Designing a small binder for a Bacillota sulfide reductase

This site on a sulfide reductase from Bacillota poses a problem of mixed chemistry. Aliphatic and aromatic side chains lie among charged residues and exposed backbone, and a binder has to cover the greasy parts without leaving polar groups unpaired. All structures and outcomes here were computed, and none was measured experimentally.

Target sequence: MDKRMNLLMFSGDYDKAMAGLILANTARELDVEVTMFFAFWGLSLVRDPDKMTLEDKTIYEKLMDLVTPKGPEALPLSHMNFSGLGKLMLTEMLEDNEAPKLIHFLKGARKKNVKFYACKLSVDIMGFKPEEFIPELEIIEAKTYLKDALESDMQLFI

Starting binder, 93 residues: SKDFFKGMSLEQKRAPMKFLLAGFEEYAKDGPFDEWRKKILRSIFKELAPDMSDEEREAMVDAPDIPQVIYQSLQDILAKLDEAQERKAFGLQ

This is the structural model for those sequences.
Amino acid sequence: MDKRMNLLMFSGDYDKAMAGLILANTARELDVEVTMFFAFWGLSLVRDPDKMTLEDKTIYEKLMDLVTPKGPEALPLSHMNFSGLGKLMLTEMLEDNEAPKLIHFLKGARKKNVKFYACKLSVDIMGFKPEEFIPELEIIEAKTYLKDALESDMQLFI
Amino acid sequence: SKDFFKGMSLEQKRAPMKFLLAGFEEYAKDGPFDEWRKKILRSIFKELAPDMSDEEREAMVDAPDIPQVIYQSLQDILAKLDEAQERKAFGLQ
């Protein structure tokens, strides 16, 4: 009766994150339960730029902050990014066609009660603080992810 | 600063260094840094080079090529780690 979709969000690219969030939002409109699990570069999508801090960070953690995007508007394109010019052109085209941007799909998924999980190991390796993420994000271990995925009707790796 | 990573042990940080370098290739190698990244870099320089004047630090932070300088510094550190590992493995023969 209740269908479930499990999305592993690995890549930190604007276009790939958009594909995942389109599916998540659409699944919720079909009354499909959705779990999104963020690992490694995928964590960039769910970082909140208004919650960034330098408090209690090592040099390694600060260097990771230099190289990682904060939230949907900071993600680069996987192809034809051209130092951000390609992403800018894409966002202009979306606006000209009155299409939603990535941030709007993320807000939609949050409002539709998509479950957001982060890989604890990825968070620790990348040196991110739990308070720097959107509030809906729960940090879990890979074991919890795998149990959900094995019981889900559909699993995607993005 | 000549080596703004001097707070890290070369041997202890090899695997994290590879991961960090890959991140740099994906997200930060194209300059210039935004204001948040400049704030991070100021914090790093204050920790690694506390004797640097405010004027020198701002000049480094605002340098158009600072992202490439950091990228190259990370590559140099990793190359030294790879070289040391090869000698250690070879010497165990």

The first candidate carried Leu20Tyr and Asp30Thr. Binder Leu20, in helix 1, had packed against target Leu63, Met64 and Val67, and loop residue Asp30 against target Ser83. It underperformed the starting design in silico. Thr30 stayed on Ser83, while Tyr20 hydrogen-bonded to the target's Tyr60 backbone but left Val67. Binder Phe19 also lost target Ile125 and Met126, so the larger ring may have disturbed nearby packing.

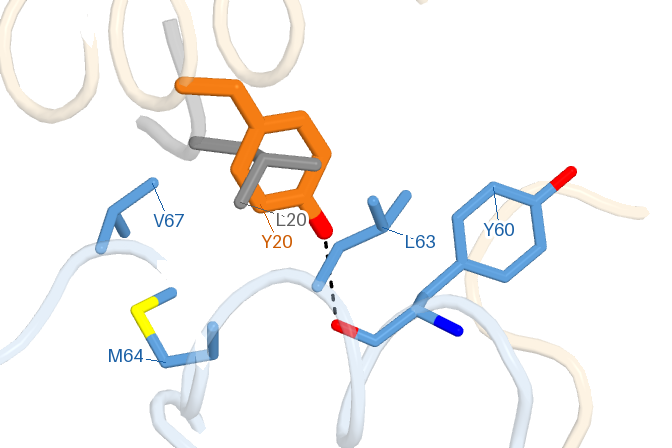
Leu20Tyr beside target Tyr60, Leu63, Met64 and Val67, with the old side chain gray, the new one orange and target residues blue. The close-ups each come from a single predicted structure, whose polar contacts are dashed; the text goes by what most predictions agree on, which may be fewer bonds.

Phe19Met and Phe24Val came next, both in helix 1. Phe19 had touched target Phe40, Trp41, Met64, Ile125 and Met126, and Phe24 had touched Val67. The predicted effect was positive, making this the best design so far. Met19 kept Phe40, Trp41 and Met126, Val24 kept Val67, and binder Ala22 reached Trp41. Binder Asp30 also gained a hydrogen bond to Ser83. Slimmer hydrophobic side chains may have let the helix settle better, though neither substitution was tested alone.

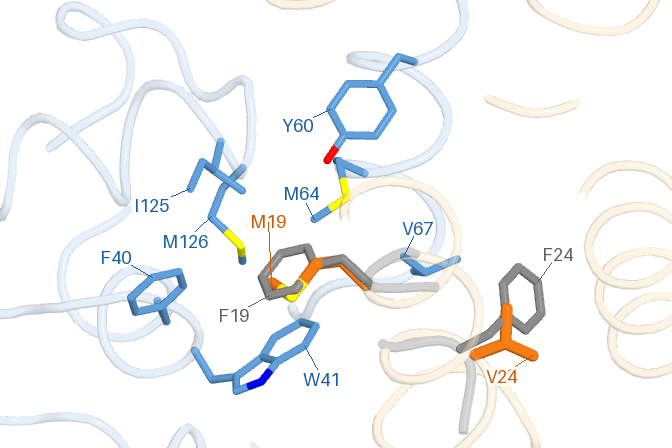
Phe19Met and Phe24Val with target Phe40, Trp41, Tyr60, Met64, Val67, Ile125 and Met126.

On that background, Val24Ile was paired with Tyr27His. Val24 had rested on target Val67, while Tyr27 had hydrogen-bonded to the target's Gly12 backbone and packed against Gly12, Trp41, Pro69 and Pro76. The pair was predicted to be strongly deleterious. Ile24 made no stable contact, and His27 only grazed target Leu66 and Val67. The shorter, more polar ring probably could not span the space tyrosine had filled.

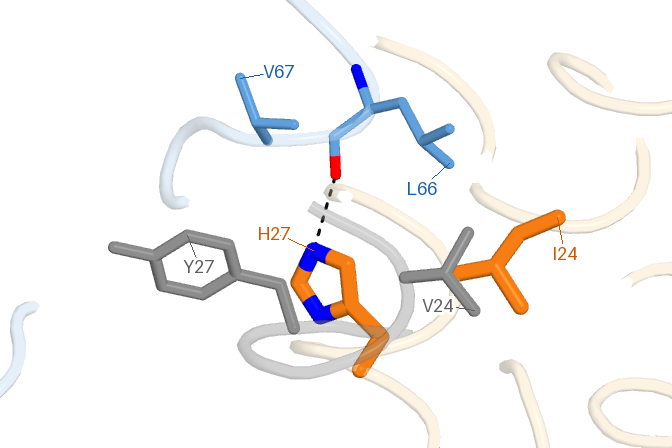
Val24Ile and Tyr27His near target Leu66 and Val67, with the old binder laid onto the new pose.

Leu20Ile and Ile40Thr changed one residue in each contacting helix. Leu20 now lay on target Tyr60, Leu63 and Met64, and Ile40, in helix 2, on Leu54, Lys62, Asp65 and Leu66. This candidate underperformed in silico. Ile20 kept the same partners, but Thr40 lost Asp65. Binder Arg37 lost its hydrogen bond to the target's Thr68 backbone and approached the like-charged Lys70. Threonine may have covered this largely nonpolar surface less well.

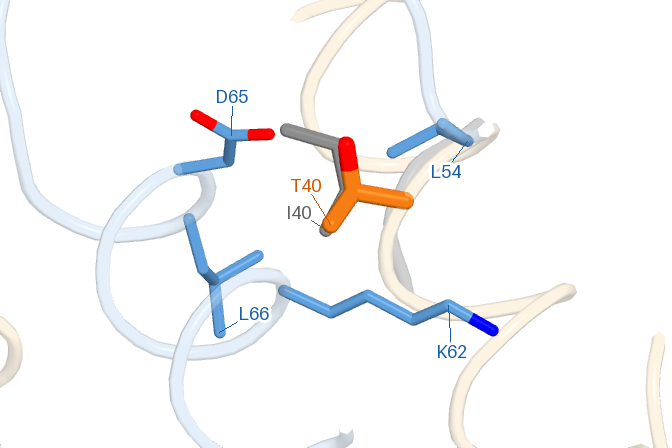
Ile40Thr with target Leu54, Lys62, Asp65 and Leu66.

Another candidate combined Tyr27Ile, Trp36Tyr and Glu86Arg. Tyr27 had bridged target Gly12, Trp41 and the two prolines, Trp36 in helix 2 had covered Met52, Thr53, Leu54 and Lys70, and Glu86 had no lasting contact. Their predicted effect was negative. Ile27 moved to target Leu66 and Val67, Tyr36 kept Met52 and Lys70 and hydrogen-bonded to Asp65, and Arg86 stayed clear. The pose shifted and binder Met19 left Trp41 and Met126, which may explain the decline.

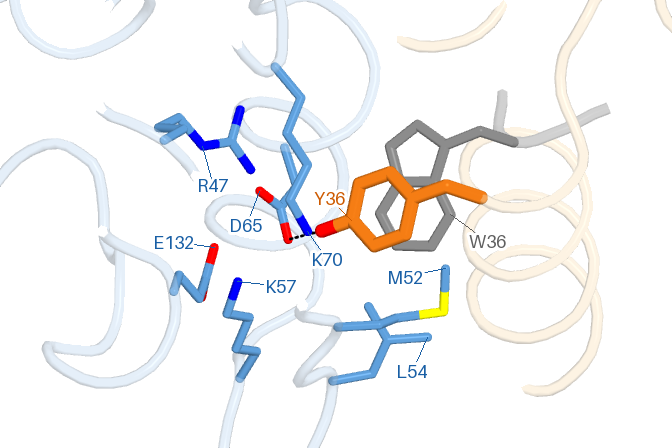
Trp36Tyr with target Arg47, Met52, Leu54, Lys57, Asp65, Lys70 and Glu132.

Phe5His and Tyr27Asn replaced a loop ring lying on target Tyr60 and the tyrosine that reached Gly12 and Trp41. The candidate underperformed badly in silico. His5 hardly met Tyr60, and Asn27 offered only a hydrogen bond to the target's Val67 backbone. That bond apparently could not repay the lost aromatic packing.

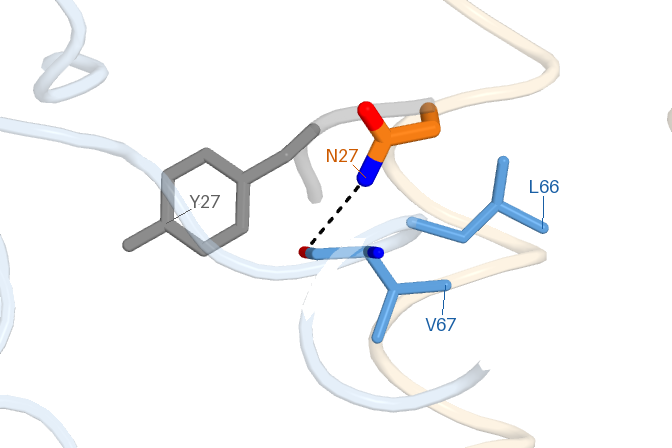
Tyr27Asn near target Leu66 and Val67, with the old binder laid onto the new pose.

Met19Thr and Tyr27Arg altered two residues that flanked target Trp41, with Met19 also touching Phe40 and Met126. A large negative effect was predicted. The pose moved, leaving Thr19 on target Leu63 and Arg27 hydrogen-bonded to the Val67 backbone. Polar replacements seemed unable to hold helix 1 against the aromatic patch.

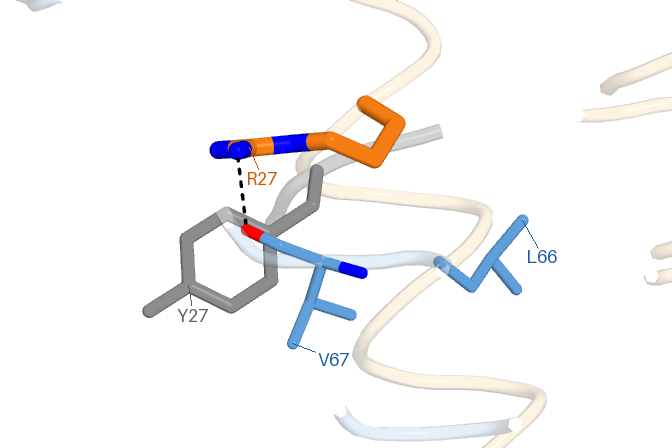
Tyr27Arg near target Leu66 and Val67, with the old binder laid onto the new pose.

Ser1Tyr and Asp30Asn changed loop residues that had hydrogen-bonded to target Glu61 and Ser83, respectively. They were predicted to be highly deleterious. Tyr1 found no steady partner, and Asn30 bonded to the backbone of Ser83. Helix 1 also lost some packing, including binder Ala22 on Trp41, but the contacts do not readily explain so large a drop.

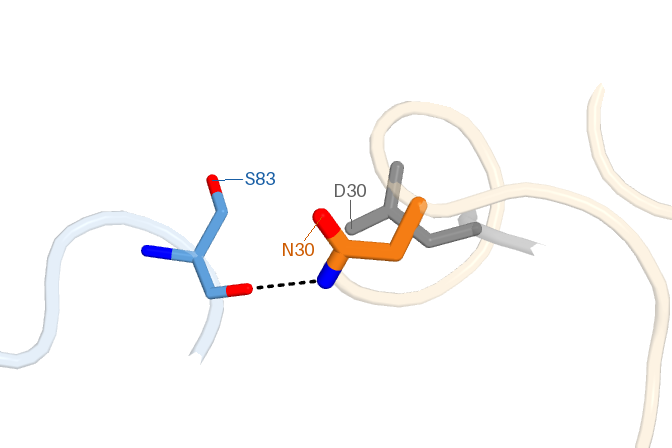
Asp30Asn at target Ser83, with the old binder laid onto the new pose.

Glu47His was tried with Leu74Trp. Glu47, in helix 2, had packed on target Ile59 and formed a salt bridge with Lys62, whereas Leu74, in helix 4, had only brushed Leu63. The predicted effect was strongly negative. His47 kept Ile59 but lost the salt bridge, and Trp74 packed on target Leu63 and Val67. The missing charge pair could be responsible, as could crowding by tryptophan, since several helix 1 contacts disappeared.

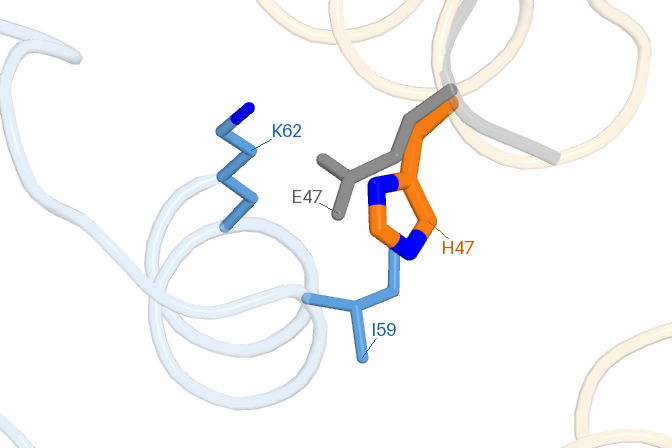
Glu47His with target Ile59 and Lys62.

Phe33Pro, Arg37Tyr and Ile40Val all replaced residues touching target Leu66, and Arg37 had also hydrogen-bonded to the Leu66 and Thr68 backbone. In silico, this candidate underperformed by a wide margin. Pro33 lost contact, Tyr37 packed on Leu66 without the hydrogen bonds, and Val40 kept its partners. Leaving those backbone groups without arginine's donors was a plausible cost, as was binder Met19 leaving Trp41 and Met126.

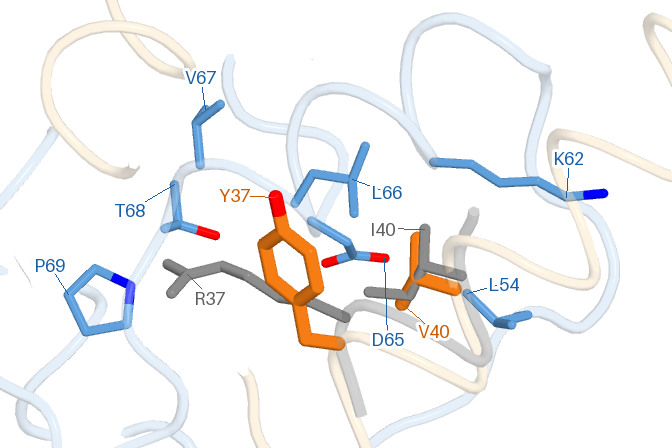
Arg37Tyr and Ile40Val with target Leu54, Lys62, Asp65, Leu66, Val67, Thr68 and Pro69.

Tyr27Ile then appeared with Lys39Met and Ser43Asp. Tyr27 had held its site by target Gly12 and Trp41, while in helix 2 Lys39 had touched Leu54 and Ser43 had hydrogen-bonded to Lys62. The combination was predicted to be neutral and was not carried forward. Ile27 again lay on target Leu66 and Val67, Met39 scarcely reached Leu54, and Asp43 packed on Leu54 and formed a salt bridge with Lys62. That charge pair may have offset the missing tyrosine, or a hydrophobic replacement may simply have been more tolerable than a polar one.

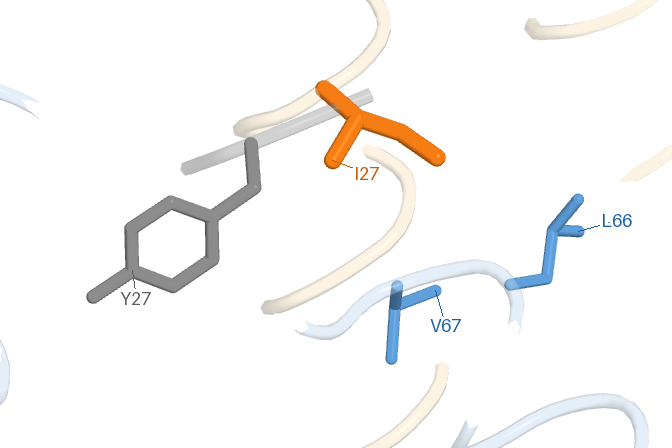
Tyr27Ile near target Leu66 and Val67, with the old binder laid onto the new pose.

Ala15Met, Pro16Gly and Trp36Tyr followed. In helix 1, Ala15 had no stable contact and Pro16 lay on target Tyr60, while Trp36 covered Met52, Thr53, Leu54 and Lys70. This candidate outperformed the best design so far in silico and replaced it. Met15 reached target Ile125, Gly16 made only glancing contacts, and Tyr36 kept just Lys70. Binder Phe4 packed on target Tyr60 and Leu63 and formed a backbone-to-backbone hydrogen bond with Tyr60. The added packing probably helped, and removing proline may have made room for it, but the credit cannot be divided.

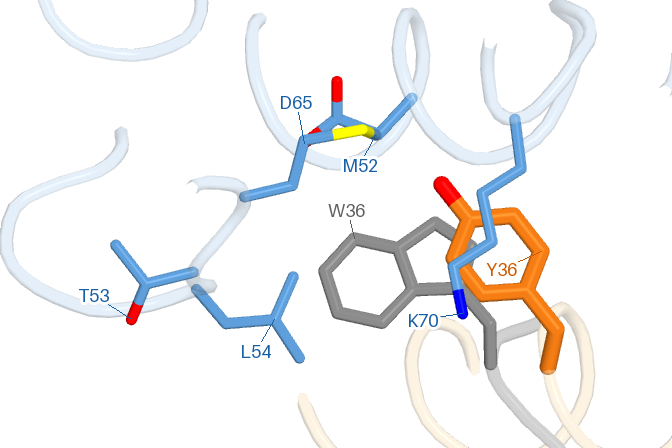
Trp36Tyr with target Met52, Thr53, Leu54, Asp65 and Lys70.

The updated design received Met19Lys, Ile44Thr and Leu74Ile. Met19 had lain on target Phe40 and Trp41, Ile44 in helix 2 on Ile59, Lys62 and Leu63, and Leu74 at the fringe of Leu63. The set was predicted to be severely deleterious. No reliable binding arrangement emerged, so new contacts could not be assigned. Placing a charge and a hydroxyl on two hydrophobic patches was a likely cause.

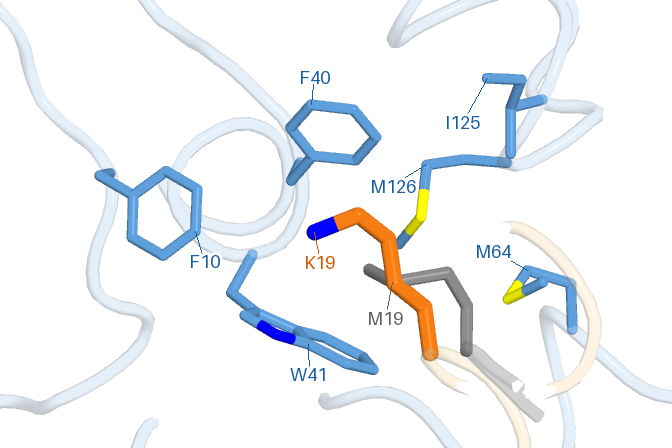
Met19Lys among target Phe10, Phe40, Trp41, Met64, Ile125 and Met126, with the variant laid onto the earlier design's pose.

Met8Leu and Met19Gln changed a loop residue on target Tyr60 and the methionine on Phe40 and Trp41. Here the predicted effect was negative. Leu8 stayed on Tyr60, while Gln19 hydrogen-bonded to Trp41 and touched Met126 but lost Phe40. Although similar to methionine in length, glutamine probably suited these rings less well because of its polar amide.

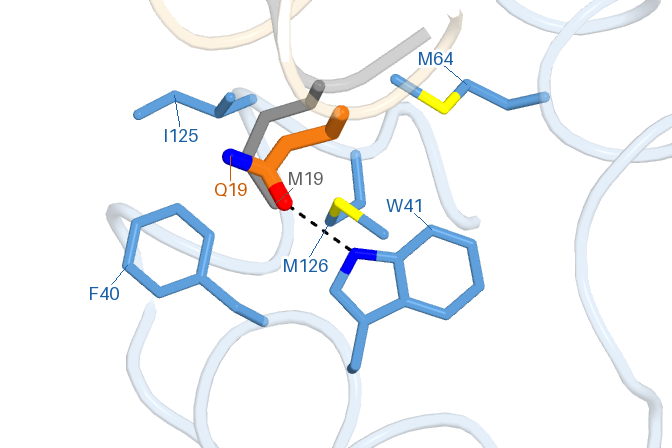
Met19Gln with target Phe40, Trp41, Met64, Ile125 and Met126.

Met15Asn, Leu20Ala and Ile44Leu were also tried together. Met15 had touched target Ile125, Leu20 had covered Tyr60, Leu63 and Met64, and Ile44 had met Ile59, Lys62 and Leu63. The candidate underperformed sharply in silico. Asn15 lost contact, Ala20 kept only Leu63, and Leu44 lost Leu63. Binder Phe4 and Phe5 also left Tyr60, suggesting a broad loss of hydrophobic packing.

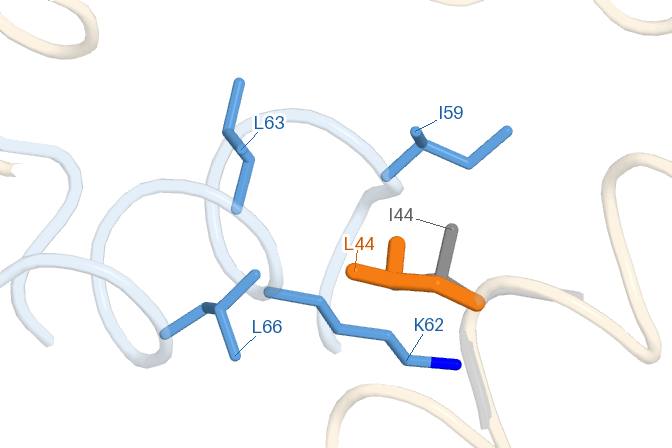
Ile44Leu with target Ile59, Lys62, Leu63 and Leu66.

The best design overall carried Ala15Met, Pro16Gly, Phe19Met, Phe24Val and Trp36Tyr. It far outperformed the starting binder in silico, and its interface was predicted with confidence.

Final sequence: SKDFFKGMSLEQKRMGMKMLLAGVEEYAKDGPFDEYRKKILRSIFKELAPDMSDEEREAMVDAPDIPQVIYQSLQDILAKLDEAQERKAFGLQ

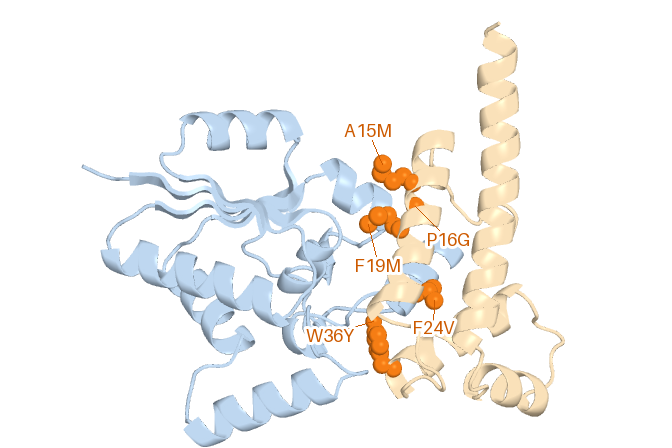
The final complex, with the target pale blue, the binder pale orange and side chains that differ from the start as orange spheres.

For this target, the predictions favor well-fitted hydrophobic side chains, although substitutions always came in groups and single-position preferences remain inferences. Binder helix 1 did best with methionine at 19 against target Phe40 and Trp41, methionine at 15 against Ile125, leucine at 20 on Tyr60, Leu63 and Met64, and valine at 24 on Val67. Tyrosine at 27 supplied both packing and a bond to the target's Gly12 backbone, though isoleucine was tolerated in one combination. Binder Phe4, Phe5 and Met8 covered target Tyr60, while Ile40 and Ile44 lay along the surface from Ile59 to Leu66.

The favored polar contacts were binder Arg37 with the target's Leu66 and Thr68 backbone, and binder Ser43 and Glu47 with target Lys62. The predictions argue against polar replacements at binder positions 19 and 27, resizing or reshaping Leu20, and trading snug nonpolar packing for an isolated hydrogen bond.